Designing a Nanobody Against an EthD Domain

A methionine sits on a helix of the target, an EthD domain-containing protein from Pleosporales, near a strand whose backbone is open to hydrogen bonding. The binder is a nanobody, numbered sequentially along its chain and not by an antibody scheme. Nothing here is measured: every structure and outcome is a prediction.

Target sequence: MSGAQILVLYPRKDGATFNKDYYLATHMPLVKKHWEKHGLSSYKVSELNADGPYTFVVVMQFESYEGFGAAGADPGTKEIMDDVANFSSEAPVLLHGGVIGSG

Starting nanobody: AVQLQASGGGFVQPGGSLRLSCAASGFSVGNIGIGWFRQAPGKEREFVSAIGIIGDITYYADSVKGRFTISRDNSKNTVYLQMNSLRAEDTATYYCAATLRLLLDKPEWYDYWGQGTQVTVSS

Modelled complex:
Amino acid sequence: MSGAQILVLYPRKDGATFNKDYYLATHMPLVKKHWEKHGLSSYKVSELNADGPYTFVVVMQFESYEGFGAAGADPGTKEIMDDVANFSSEAPVLLHGGVIGSG
Amino acid sequence: AVQLQASGGGFVQPGGSLRLSCAASGFSVGNIGIGWFRQAPGKEREFVSAIGIIGDITYYADSVKGRFTISRDNSKNTVYLQMNSLRAEDTATYYCAATLRLLLDKPEWYDYWGQGTQVTVSS
């Protein structure tokens, strides 16, 4: 199994802001623009329930860890990171892992 | 447990150079964001430089751009801050810190902090 799953989680904090419309209409298309050629095959964005420590998550599927590594090295990745200030007051957490099963 | 050990501080004349080291244990420096911060007496801790989890993207405070270079050596599990053309205003205690967050320029985003190392630049 060679696929990688990437989670970007936005922390819940009193006073924090997150612009959902910008994220969906501008930020995620920017991510796709730079990372699709590196094997980003799909993403899903969720608004998480109010009781937990995070407000929003994107789950991204890469065809391989090699592709995720190449995406990180892409010159456009700095543009993606710099864009976070345009929609989120909180710095998100990144988690990643190999896919070990699916259904 | 995650531990960070900052070293390499010292006394140097203006225009000189120092290399700070942030040695990590309990995790791999290639999987975490590492930032350098500094604090002079009577001042707030301020951002100096950072290297992120993704793609070795580096960040610098405007006051150090062109003079300081951050780098990562995964074989030694260490992040370095090469400080050239040092000035009196660079005098401070320097701290390294680690985070899983993707933005790196504020101290409140870091969960693990090393002990500081003193840098003194004087004529």

At the start, the binder's CDR3 loop makes hydrogen bonds from L100, R101 and L102 to the backbone of target L94, A91 and P92, respectively. In CDR2, binder I54 rests against target G72 and L94, and binder I57 against target T77 and K78. Each candidate makes substitutions in the current lead, the best nanobody so far.

1. Problem: What is the binding outcome of L103I in CDR3? Solution: A predicted reduction, so the starting design stays. Isoleucine keeps leucine's contacts with target V84 and A91 and adds M81, while binder W109 reaches target E90. These contacts do not explain the loss, though branching nearer the backbone may suit the loop less well.

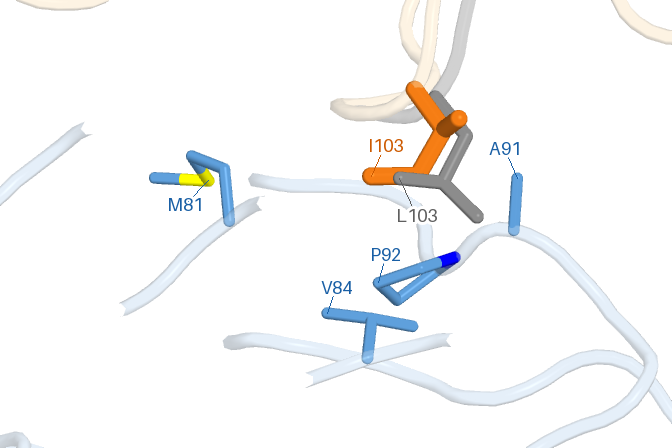
L103I beside target M81, V84 and A91, with the old side chain gray, the new one orange and target residues blue. In every panel, a dashed line is a polar contact in that particular model; the text follows the consensus of the predictions, so the two can differ.

2. Problem: Does a candidate with I54Y and G55Q in CDR2 and R101Y in CDR3 outperform the current lead? Solution: No, it is predicted to underperform badly. In the lead, binder I54 meets target G72 and L94, G55 grazes target G72 and A73, and R101 forms a salt bridge with target E90. The candidate cannot be placed reliably, so its contacts are unknown and no single substitution takes the blame.

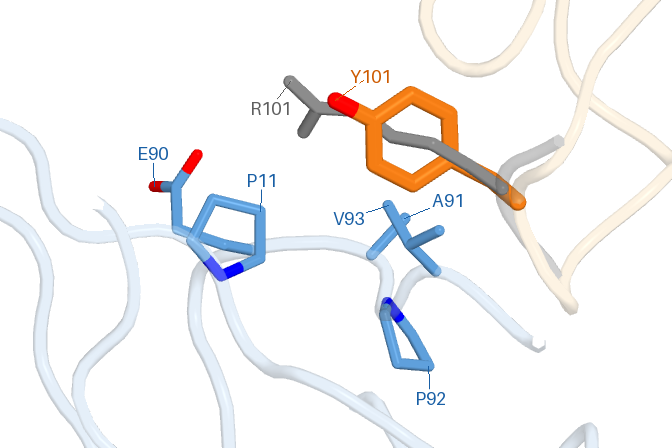
R101Y with target E90, A91 and P92.

3. Problem: Rank Y59N in CDR2, with L100M and L102I in CDR3, against the current lead: which binds more strongly? Solution: Neither; they are predicted to be about equal, and the lead stays. Binder position 59 only brushes the target before and after. Both CDR3 positions keep their backbone hydrogen bonds, and binder I102 still fits against target M81, P92 and L94, as might be expected of an isomer of leucine.

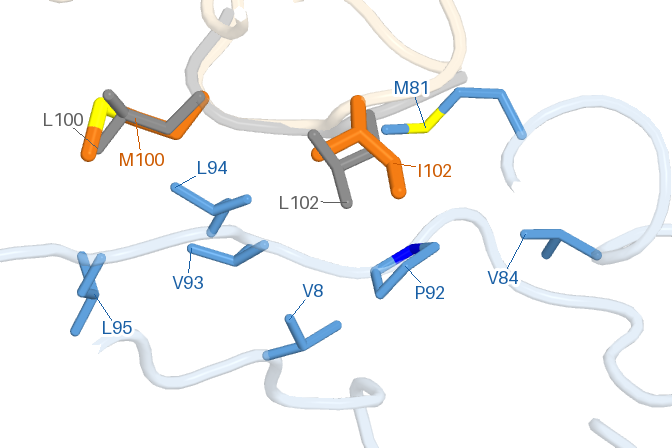
L102I and L100M among target M81, P92, V93 and L94.

4. Problem: Would L102F hurt how this binder sticks to the target? Solution: Yes, it is predicted to hurt greatly. The CDR3 leucine nestles among target M81, P92 and L94 and bonds to the P92 backbone. With phenylalanine, no dependable binding arrangement emerges. A rigid ring is plausibly too large for a space that accommodates leucine or isoleucine.

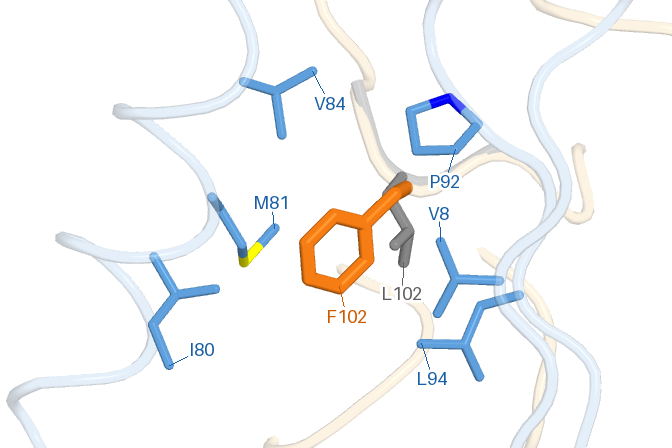
L102F among target V8, M81, P92 and L94.

5. Problem: What would you expect I32A in CDR1, with N-for-L substitution L100N and L103R in CDR3, to do to binding? Solution: Strengthen it, by prediction, and this candidate becomes the current lead. Binder R103 retains the contacts with target V84 and A91, adds A85 and hydrogen-bonds to the backbone of S88 and S89. Binder N100 keeps its bond to target L94 and adds contact with V93. Position 32 has no stable contact either way, and binder R101 loses its salt bridge to target E90. The new arginine bonds are a plausible cause, but no substitution is isolated here.

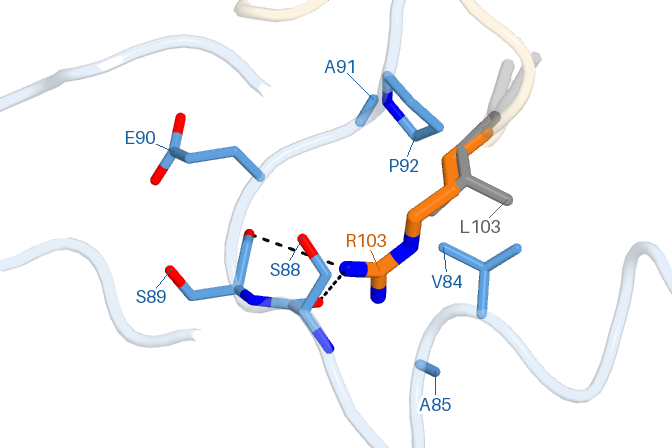
L103R with target V84, A85, S88, S89 and A91.

6. Problem: For binding, is the combination of I54L, I57V and R101I an upgrade or a downgrade? Solution: A large predicted downgrade. In the lead, binder I54 contacts target G72, M81 and L94, I57 lies against target T77 and K78, and R101 bonds to the target A91 backbone. The new complex is too uncertain to show which of these CDR2 and CDR3 interactions suffers.

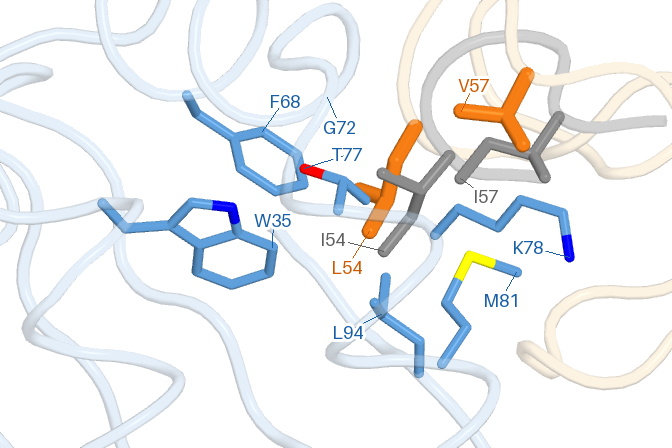
I54L and I57V near target G72, T77, K78 and M81.

7. Problem: What is the binding outcome of I54L alone? Solution: No meaningful predicted shift, so the lead keeps isoleucine. Leucine holds on to target M81 and L94 and trades G72 for W35, F68 and T77. This largely nonpolar patch seems to accept either shape, which points to I57V, R101I or the combination as the trouble in candidate 6.

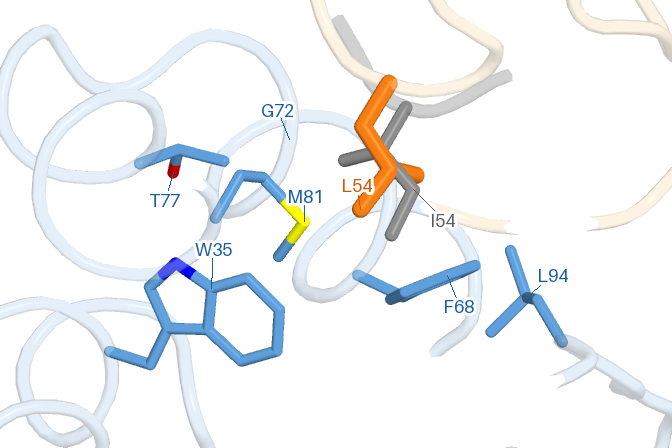
I54L among target W35, F68, T77, M81 and L94.

8. Problem: Is it fair to say that I57S in CDR2 outperforms the current lead? Solution: No, its predicted binding is far weaker. Isoleucine presses against target T77 and K78, whereas serine only skims G72 and T77. Binder R101 also loses its bond to target A91, and R103 its contact with target A85. A small polar side chain probably covers too little of the helix.

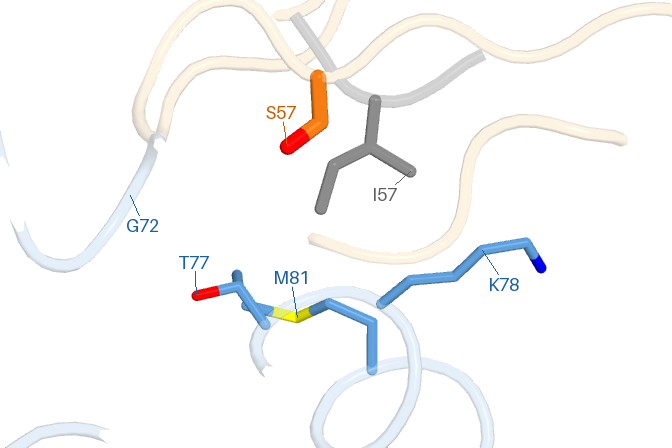
I57S beside target G72, T77 and K78.

9. Problem: Rank N100W in CDR3 against the current lead: which binds more strongly? Solution: The lead is predicted to bind more strongly. Tryptophan preserves the backbone hydrogen bond to target L94 but loses asparagine's contact with V93. The bond needs no particular side chain, and the large ring apparently finds no useful surface here.

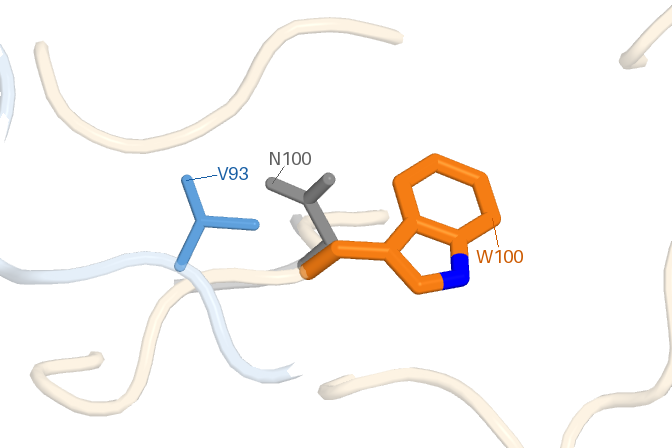
N100W beside target V93.

10. Problem: Would I53L in CDR2 hurt how the binder sticks? Solution: No, the prediction shows no real effect, and the lead is unchanged. Both side chains lean on target L94, suggesting that either aliphatic shape can supply this hydrophobic contact.

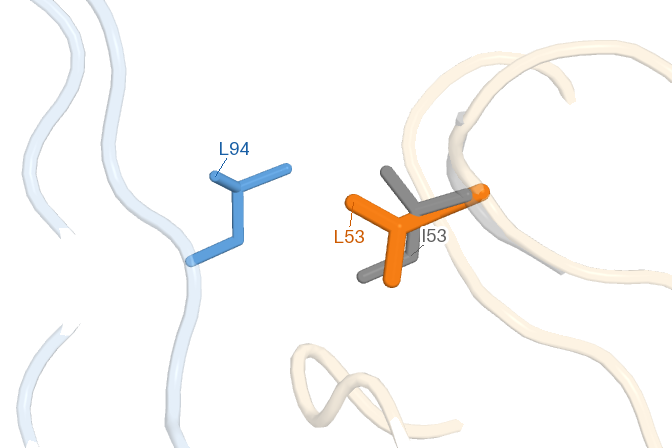
I53L beside target L94.

11. Problem: What would you expect G55E, N100I and R103Q together to do to binding strength, if anything? Solution: They are predicted to weaken it greatly. In the lead, binder G55 lies close to target G72 and A73, N100 meets target V93 and L94, and R103 bonds to target S88 and S89. No trustworthy placement emerges for the candidate. Crowding at the CDR2 glycine and loss of arginine's reach are both possible, but cannot be separated.

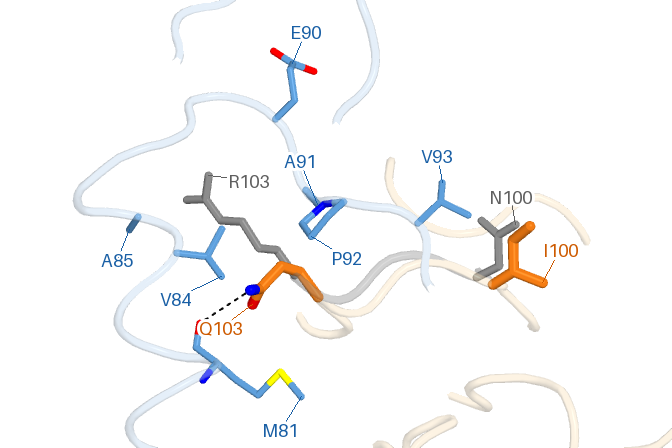
R103Q and N100I with target V84, A85, A91 and V93.

12. Problem: Is a candidate with I53W, I57Q and R101Y an upgrade or a downgrade for binding? Solution: A steep downgrade, as computed. It replaces the binder isoleucines that meet target L94, T77 and K78, along with the arginine at target A91 and P92. Its position on the target is unresolved, so contacts cannot explain the loss.

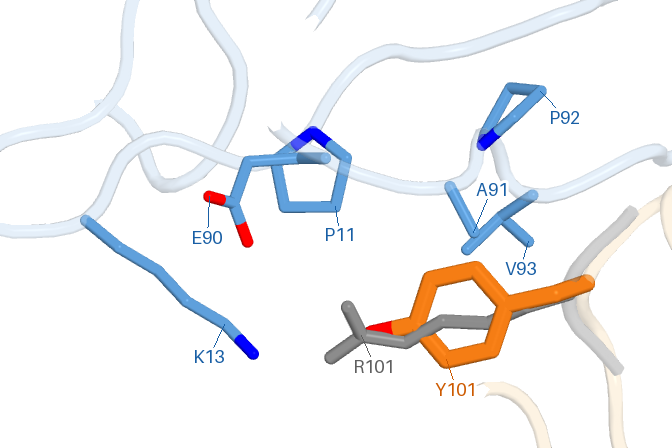
R101Y near target P11, E90, A91 and P92.

13. Problem: What is the binding outcome of G52A in CDR2? Solution: A predicted improvement, and the substitution joins the current lead. Glycine makes no lasting contact, but alanine reaches target M81. Binder I57 now meets target M81 too, while I54 gains target T77 and gives up G72 and L94. The added methyl group probably fills a small gap beside the nonpolar methionine.

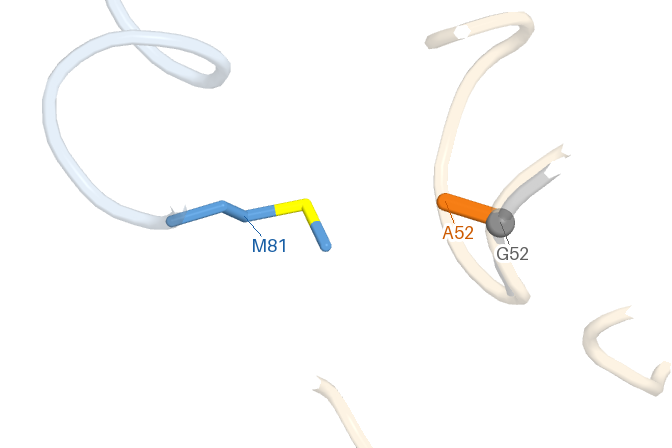
G52A beside target M81.

14. Problem: Does I57E outperform the current lead in binding? Solution: No, it is predicted to fall far short. Of isoleucine's contacts with target T77, K78 and M81, glutamate keeps only K78. Binder Y59 loses a hydrogen bond to target D82, and binder I54 and L102 lose target T77 and M81, respectively. Despite the nearby lysine, this spot seems to need nonpolar bulk more than an opposite charge.

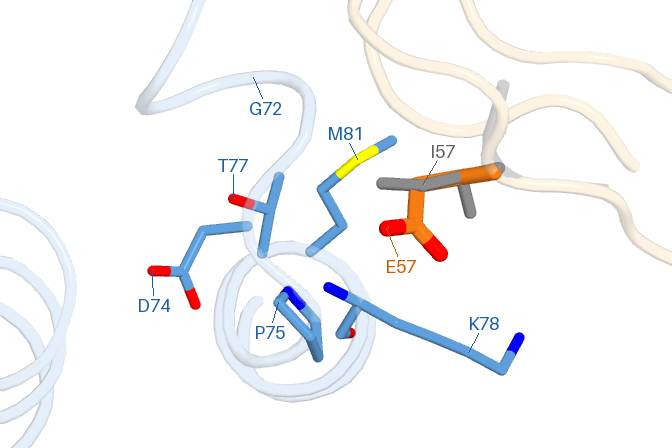
I57E beside target T77, K78 and M81.

15. Problem: Rank the combination of I53V, I57Q and N100M against the current lead: which binds more strongly? Solution: The lead, by a wide predicted margin. There, binder I53 and N100 engage target L94, and I57 covers target T77, K78 and M81. The candidate yields no reliable complex. A polar residue at binder position 57 is a reasonable suspect, given I57S and I57E, but its effect is not isolated.

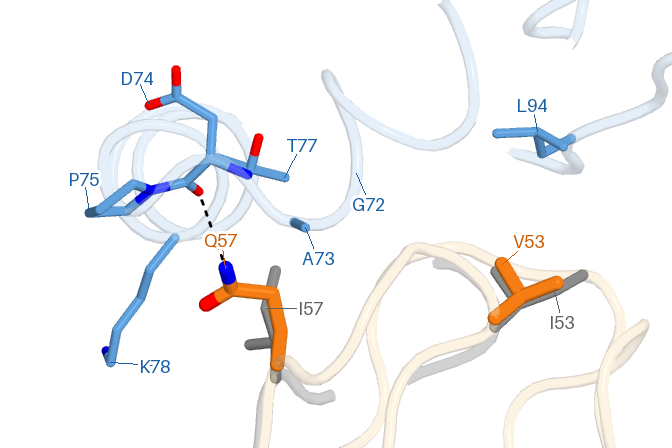
I57Q and I53V with target T77, K78 and L94.

16. Problem: Would R103F in CDR3 hurt how the binder sticks? Solution: Yes, it is predicted to hurt severely. Phenylalanine keeps contact with target V84, A85 and A91 and adds E90 and P92, but cannot make arginine's hydrogen bonds to S88 and S89. Binder R101 also loses its bond to target A91, and L102 parts from target V8 and M81. The ring appears to sacrifice polar anchoring and unsettle its neighbors.

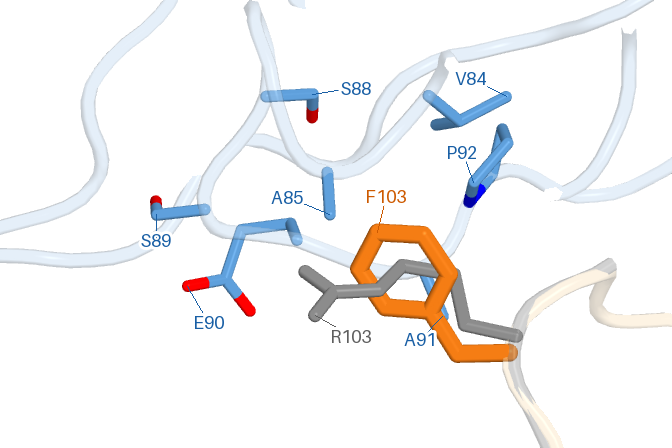
R103F with target V84, A85, S88, S89 and A91.

17. Problem: What would you expect R101Y alone to do to binding? Solution: The prediction is a large weakening. Tyrosine still touches target A91, but loses the hydrogen bond to its backbone and exchanges P92 for V93. CDR2 contacts shift too, with binder I53, I54 and I57 losing target L94, T77 and M81, respectively. Arginine's bond may help seat the whole nanobody, and its loss could contribute to the outcomes of candidates 2 and 12.

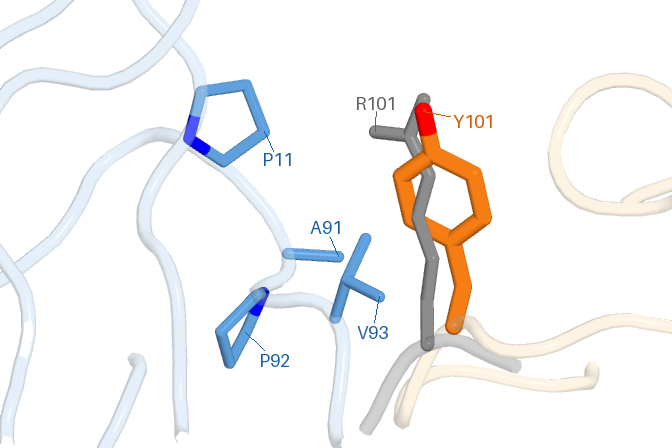
R101Y beside target P11, A91, P92 and V93.

The best design overall is candidate 13, which carries I32A, G52A, L100N and L103R. It is predicted to bind far better than the start, with a confidently modelled interface.

Final nanobody: AVQLQASGGGFVQPGGSLRLSCAASGFSVGNAGIGWFRQAPGKEREFVSAIAIIGDITYYADSVKGRFTISRDNSKNTVYLQMNSLRAEDTATYYCAATNRLRLDKPEWYDYWGQGTQVTVSS

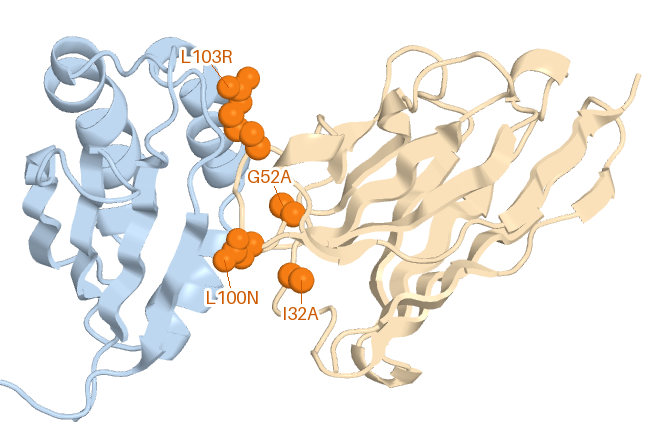
The whole final complex, with the target pale blue, the binder pale orange and side chains that differ from the start as orange spheres.

The predictions favor a binder that surrounds target M81 with modestly sized nonpolar side chains. In CDR2, that means alanine at 52 and isoleucine at 57, supported by isoleucine or leucine at 53 and 54. Binder Y59 adds a hydrogen bond to target D82, though its worth is not tested alone.

In CDR3, they favor hydrogen bonds to the target backbone between S88 and L94. Arginine is preferred at binder positions 101 and 103, where it combines packing with hydrogen bonding, and a salt bridge to target E90 appears dispensable. Binder position 102 suits leucine and perhaps isoleucine, while position 100 bonds through its backbone and does better with asparagine than tryptophan. The predictions argue against aromatic rings at binder positions 100 to 103, isoleucine at 103, and small polar or acidic side chains at 57.